A leucine in a loop, just past the end of a strand, stood out at the binding site on the target, the Legionella UPF0125 protein Lfee_2468. An 85-residue minibinder lay against it, pairing one of its own strands with the target's. All structures and binding effects described here were computed, and none was measured in a laboratory.

Target sequence: MVNVEIVYIAADQATIQLKLALQAGATVADALKESGIFETHPEVQTLPIGIFTKRVAMDTVLKPGDRLEIYRHLTLDPKEKRRQRAKAKD

Starting binder: GRRYTFSTPPPTSEEVLYRFVLADDLTVEIGFGDLVALISIERDGRIVMLLDTKEKDKEFESNGVTLTAEADKDGNIFFTVDVDD

The predicted pose of the binder on its target:
Amino acid sequence: MVNVEIVYIAADQATIQLKLALQAGATVADALKESGIFETHPEVQTLPIGIFTKRVAMDTVLKPGDRLEIYRHLTLDPKEKRRQRAKAKD
Amino acid sequence: GRRYTFSTPPPTSEEVLYRFVLADDLTVEIGFGDLVALISIERDGRIVMLLDTKEKDKEFESNGVTLTAEADKDGNIFFTVDVDD
Repeated sequence: MVNVEIVYIAADQATIQLKLALQAGATVADALKESGIFETHPEVQTLPIGIFTKRVAMDTVLKPGDRLEIYRHLTLDPKEKRRQRAKAKD
Repeated sequence: GRRYTFSTPPPTSEEVLYRFVLADDLTVEIGFGDLVALISIERDGRIVMLLDTKEKDKEFESNGVTLTAEADKDGNIFFTVDVDD
């Protein structure tokens, strides 16, 4: 068994943390599928995946203790970011 | 609130991992590759920020932690981490 975890912080700042036990030879893609995260958070299908801040591919083979990190893109333009910061000061 | 600053040299296409232990309860890791940075921030043993910085985006807030990044003329990146405690 290969024990791994998945961590994702959604746009609403909710933390998703999942722990999985997978077969030896399982890949990043296998972990994401088995976790059910595509069902609960379909937006993650287009996000980059890392293991300890190193970008990985869907066919990367997992090792025991790997932490899959699902990263958010910074897609807001500067005007929108300033607007969001102003709201936080309310 | 607490504020920390640190910097990295200009990114290249080579993979480089930086780890900054800013306080007993606060660690930042930055992984560069292909001129893109993945940034994780851990507070009290919990991940509080996971960020992909494809562009030169300047500020992001998550779970009481604000990360600001700014590059100088030479491409050195200066980071500020603000914690709301």

Each candidate was made from, and compared with, the parent sequence, meaning the best design up to that point.

## Candidate 1: L50I

Binder Leu50, on the pairing strand, rested against target Val7, Glu69 and Tyr71 and shared a backbone hydrogen bond with Arg72. In this binder, L50I was predicted to reduce binding. No reliable complex emerged, though isoleucine's branch next to the backbone may have fitted poorly where the strands met.

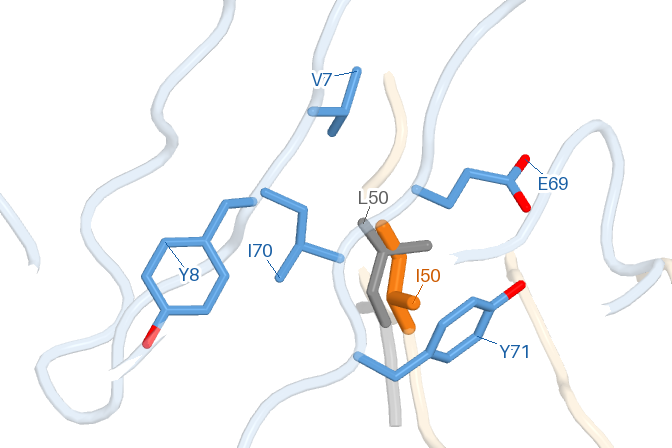
The L50I site, with the old side chain in gray, the new one in orange, and target residues including Val7, Glu69 and Tyr71 in blue. Only one of the repeated predictions is pictured each time, with dashes for its possible hydrogen bonds; some don't hold up in repeat predictions, and the text doesn't count them.

## Candidate 2: E29Q and L50Y

Binder Glu29 touched target Thr53, while Leu50 covered the patch of Val7, Glu69 and Tyr71. In a word, the prediction for E29Q with L50Y was worse. The binder could not be placed with confidence. Tyrosine may have been too bulky for the leucine's space, but the mutations were not tested separately.

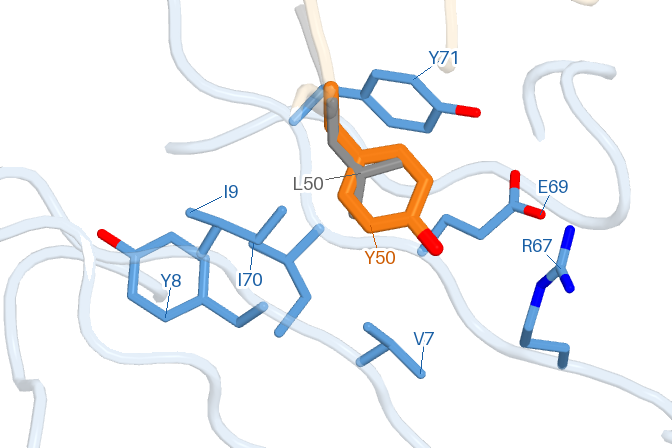
L50Y beside target Val7, Ile9, Arg67, Glu69 and Tyr71.

## Candidate 3: F60Y

Binder Phe60, on strand 6, leaned on the target's loop leucine, Leu74. No effect on affinity was expected from F60Y, and the parent sequence stayed. Tyr60 still met Leu74, suggesting that the ring supplied the contact and the hydroxyl added little.

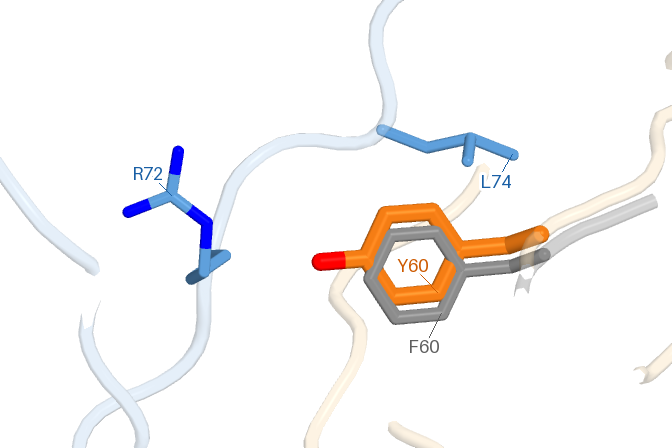
F60Y with target Arg72 and Leu74.

## Candidate 4: L17R and D52S

Binder Leu17, on strand 2, touched target Thr53. Binder Asp52, on the pairing strand, lay against target Pro48 and hydrogen-bonded to His73 and the backbone of Arg72. Introduced together, L17R and D52S were a large improvement for predicted binding, and both were carried forward.

Arg17 formed hydrogen bonds to target Thr53 and the backbone of Phe52. Ser52 gave up Pro48 and His73, but kept the backbone pairing with Arg72 and extended it to Leu74. A long hydrogen-bond donor probably suited the target loop's polar groups, and a smaller residue may have let the strands close further. Either could have driven the gain.

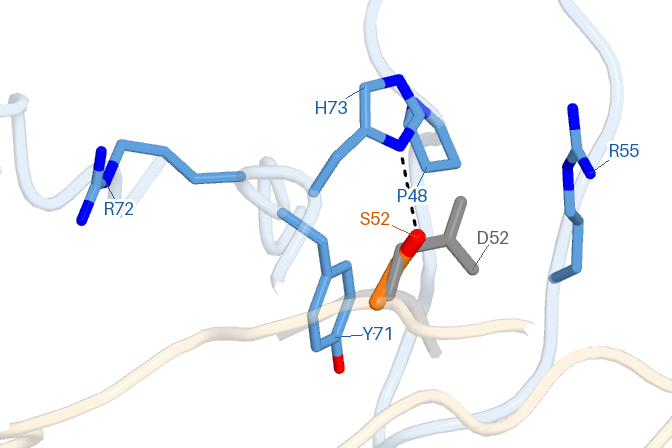
D52S among target Pro48, Arg55, Tyr71, Arg72 and His73.

## Candidate 5: L50I and L51W

On the binder's pairing strand, Leu50 faced target Val7, Glu69 and Tyr71, and Leu51 faced Leu74. The L50I and L51W mutant was expected to bind far less avidly than the parent sequence. It gave no trustworthy bound structure. L50I had already been unfavorable alone in the starting binder, and tryptophan may have added crowding near Leu74.

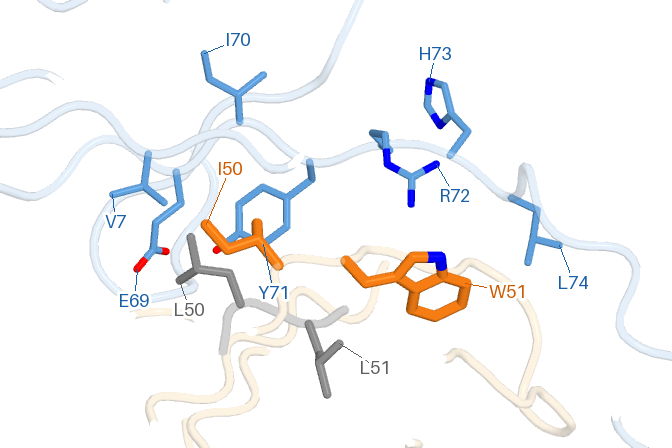
L50I and L51W along target Val7 and Glu69 through Leu74.

## Candidate 6: F60P and S62G

Binder Phe60 now contacted target Arg72 as well as Leu74, while Ser62 only grazed Ile9 and Gln13. With F60P and S62G, modelled target engagement fell far below that of the parent sequence. The new contacts could not be established. Proline lacks a backbone NH and glycine is very flexible, so either could have unsettled strand 6, on top of the loss of the aromatic ring.

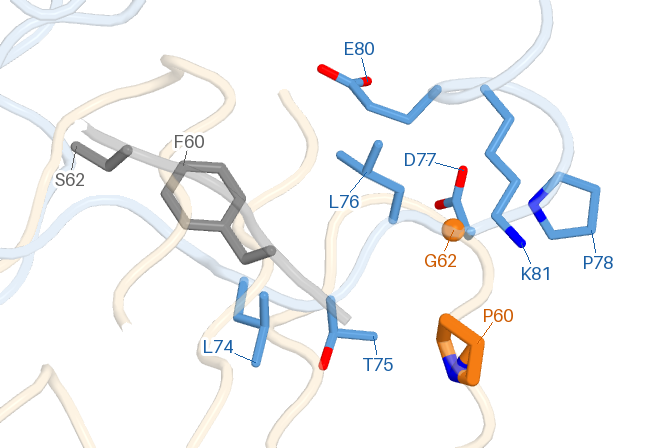
F60P and S62G laid onto the parent's pose, near target Leu74, Leu76, Pro78 and Lys81.

## Candidate 7: L38I and E61D

Binder Leu38, on strand 4, nestled among target Pro48, Thr53, Arg55 and Tyr71, and Glu61 hydrogen-bonded to target Gln13. In this binder, L38I with E61D sharply reduced computed binding. No convincing arrangement of the chains was found. Both mutations preserved chemical character, which pointed to geometry: altered branching at 38, shorter reach at 61, or both.

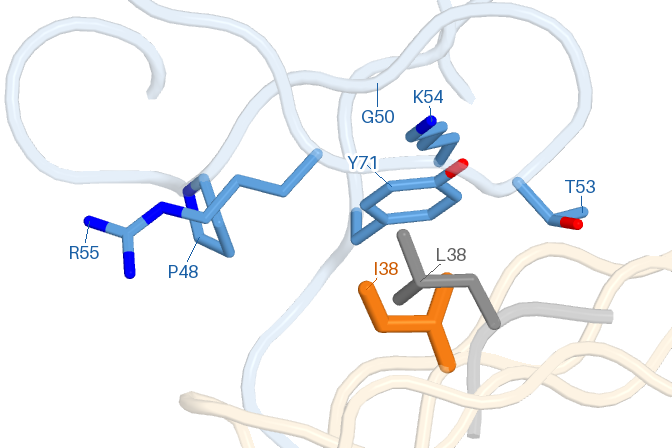
L38I surrounded by target Pro48, Thr53, Arg55 and Tyr71.

## Candidate 8: E29M

Binder Glu29, on strand 3, by now only brushed target Phe52 and Thr53. The one-word forecast for E29M was better, and it joined the parent sequence. Met29 settled against Phe52, and binder Arg17 gained a contact with target Lys54. A flexible, nonpolar side chain probably suited the aromatic ring better than a carboxylate had.

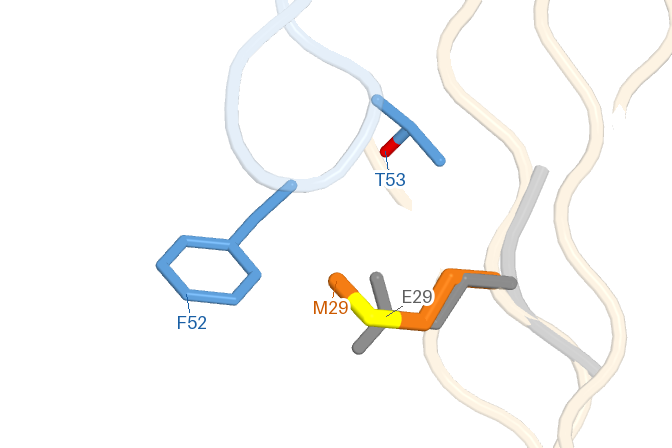
E29M next to target Phe52 and Thr53.

## Candidate 9: N63T

Binder Asn63, in a loop after strand 6, made a backbone hydrogen bond to target Gln13. The predicted effect of N63T on affinity was strongly detrimental. There was no dependable complex to inspect, and a backbone contact did not explain why the side chain mattered. Asparagine readily adopts turn conformations that most residues find strained, so it may have held the loop in shape.

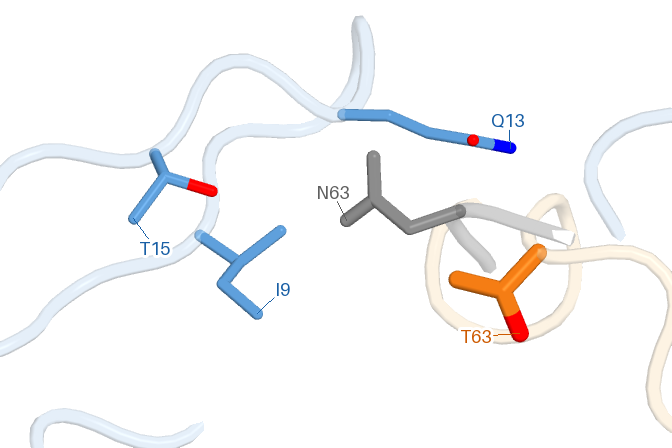
N63T superposed on the parent's pose, with target Ile9, Gln13 and Thr15.

## Candidate 10: L38E and N63K

Binder Leu38 sat against target Thr53, Arg55 and Tyr71, while the Asn63 backbone held Gln13. Brought into this binder, L38E and N63K were a major setback for predicted binding. The binding mode was left unresolved. Partly burying a glutamate may have been costly even beside Arg55, and the lysine could have disturbed the loop.

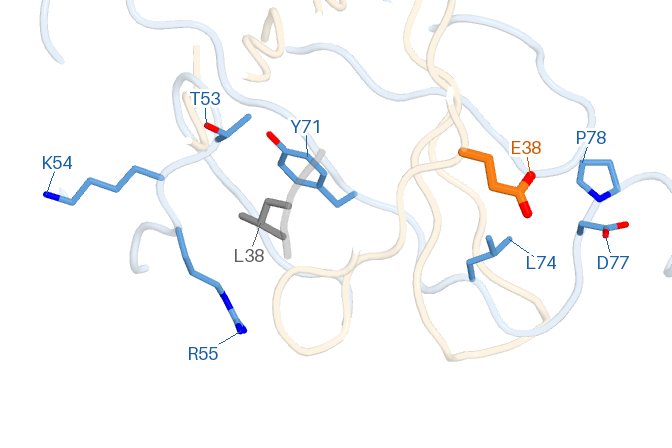
L38E placed on the parent's pose, near target Thr53, Lys54, Arg55 and Tyr71.

## Candidate 11: E59D and N63M

Binder Glu59 had no lasting target contact at this stage, whereas Asn63 retained its backbone bond to target Gln13. The E59D and N63M mutant was predicted to bind much less avidly than the parent sequence. Its position on the target was uncertain. Threonine, lysine and methionine at 63 had all accompanied large losses, making removal of the asparagine the likelier cause, although only N63T isolated it.

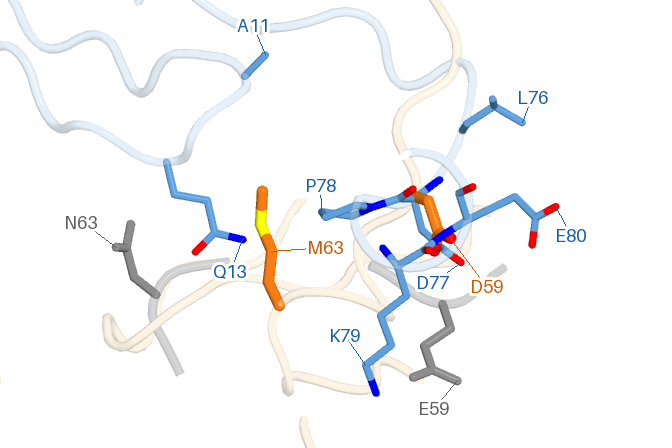
N63M and E59D overlaid on the parent's pose, with target Ala11, Gln13 and Leu76 through Glu80.

## Candidate 12: L38Y and I47E

Binder Leu38 met target Thr53, Arg55 and Tyr71, and Ile47, on the pairing strand, met Val7 and Arg67. Computed target engagement with L38Y and I47E was greatly reduced relative to the parent sequence.

Tyr38 kept the leucine's partners, reached target Pro48 and hydrogen-bonded to Arg55, while binder Met29 picked up Thr53. Glu47 kept its packing and formed a salt bridge with target Arg67, but came close to the like charge of Glu69. That repulsion, a charge beside nonpolar Val7, or strain from the larger ring may have outweighed the added contacts.

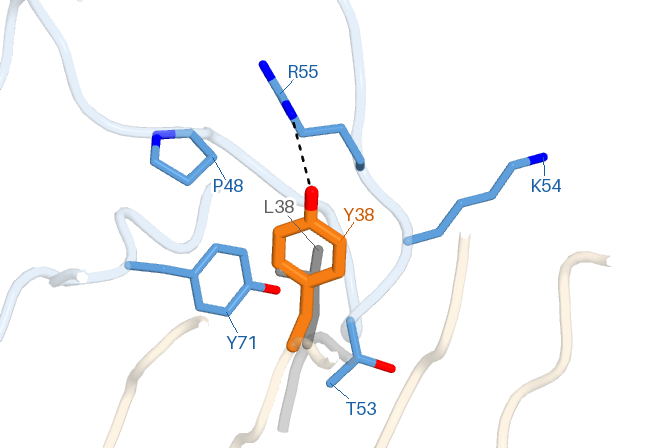
L38Y against target Pro48, Thr53, Arg55 and Tyr71.

## Candidate 13: L38G

L38G removed the binder side chain that lay among target Thr53, Arg55 and Tyr71. In this binder, it was predicted to reduce binding severely.

Gly38 scarcely reached Thr53, and the surrounding interface shifted. Binder Met29 and the Gly31 backbone engaged Thr53, and Ser52 hydrogen-bonded to Arg55, but Ser52 lost its backbone pairing with target Arg72 and Arg17 left target Lys54. The leucine probably both filled a hollow and kept nearby contacts aligned.

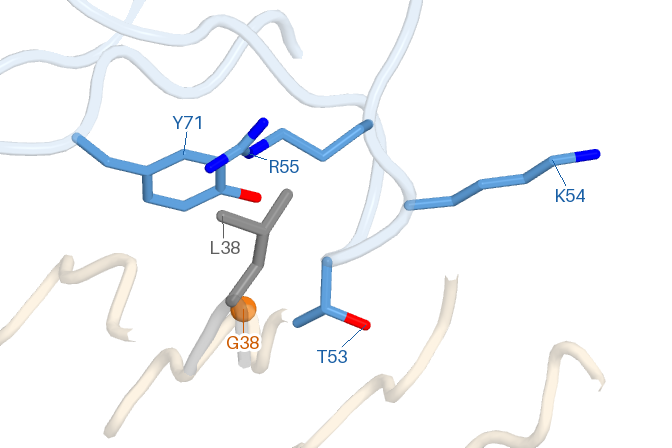
L38G opposite target Thr53, Lys54, Arg55 and Tyr71.

## Candidate 14: I47V and K58F

Binder Ile47 touched target Val7 and Arg67, while Lys58, on strand 6, had no consistent partner. Summed up briefly, the prediction for I47V with K58F was far better, and both entered the parent sequence.

Val47 kept the same neighbors. Phe58 reached target Leu74, as did binder Glu55. Fuller nonpolar enclosure of that leucine was a plausible explanation, although a better fit from the smaller valine could not be excluded.

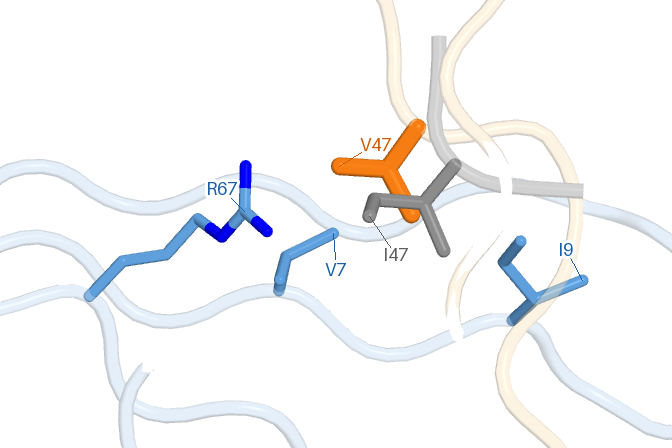
I47V with target Val7, Ile9 and Arg67.

## Candidate 15: M29R and F60Y

Binder Met29 lay on target Phe52, and Phe60 on Leu74. No net effect on affinity was expected from M29R with F60Y, and neither was kept.

Arg29 contacted Phe52 and Thr53 but approached the positive charge of target Arg67. Tyr60 only skimmed Arg72 and Leu74, and binder Arg17 lost its hydrogen bond to the Phe52 backbone. Arginine's long aliphatic stem may have stood in for methionine, though the contacts did not explain why the losses cost so little.

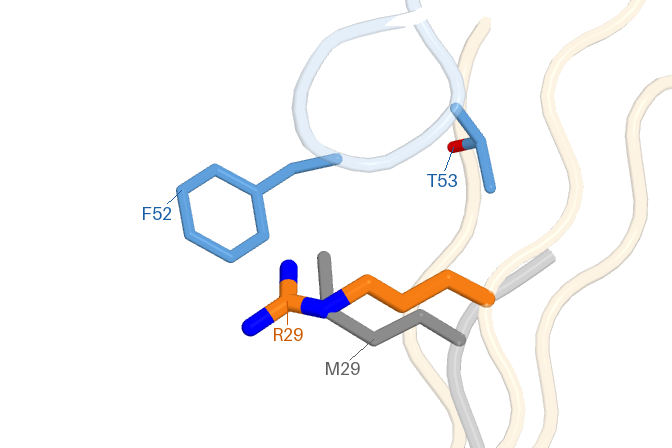
M29R beside target Phe52 and Thr53.

## Candidate 16: L38P and I39L

Binder Leu38 contacted target Thr53, Arg55 and Tyr71, while its neighbor Ile39 made only glancing contact with Tyr71. Introduced into this binder, L38P and I39L were a large setback for modelled binding.

Pro38 retained Thr53 and Tyr71 but lost Arg55. Leu39 lightly touched Thr53 and Tyr71, and binder Ser52 gained contact with Tyr71. Proline probably filled the space less well and disrupted strand 4, though its share of the loss was not isolated.

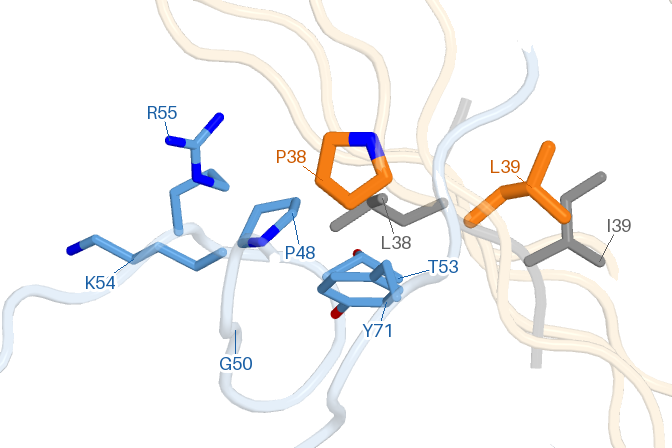
L38P and I39L near target Pro48, Thr53, Arg55 and Tyr71.

## The resulting design

Candidate 14 was the best overall. It carried L17R, E29M, I47V, D52S and K58F, ranked far above the starting binder, and had a confidently predicted interface.

Final binder: GRRYTFSTPPPTSEEVRYRFVLADDLTVMIGFGDLVALISIERDGRVVMLLSTKEKDFEFESNGVTLTAEADKDGNIFFTVDVDD

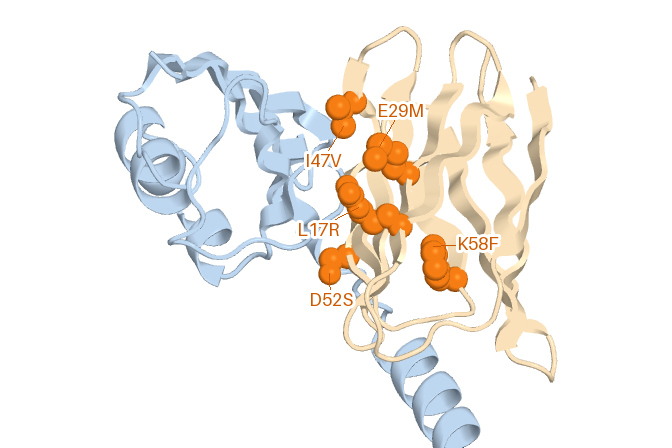
The final complex, with the target in pale blue, the binder in pale orange, and side chains that differ from the start as orange spheres.

The predictions favored a binder that paired its backbone with target Arg72 and Leu74 and surrounded Leu74 with nonpolar side chains. Binder Ser52 supplied the pairing, while Leu51, Phe58 and Phe60 enclosed the leucine along with Thr53 and Glu55. Tyrosine was tolerated at 60. Leucine was preferred at binder positions 38 and 50, both against target Tyr71, and a compact nonpolar residue suited 47.

Toward the target's Phe52 loop, the favored binder offered arginine at 17 and a long side chain such as methionine at 29. Elsewhere, binder Glu42 formed a salt bridge with target Arg67, and Glu61 and Asn63 held target Gln13. Arg17 with Ser52, and Val47 with Phe58, were supported only as pairs.

The predictions argued against replacing Asn63 or changing the shape of Leu38 or Leu50. Less directly, they disfavored proline in the binder's strands and negative charge at 38 or 47, even where a new salt bridge formed.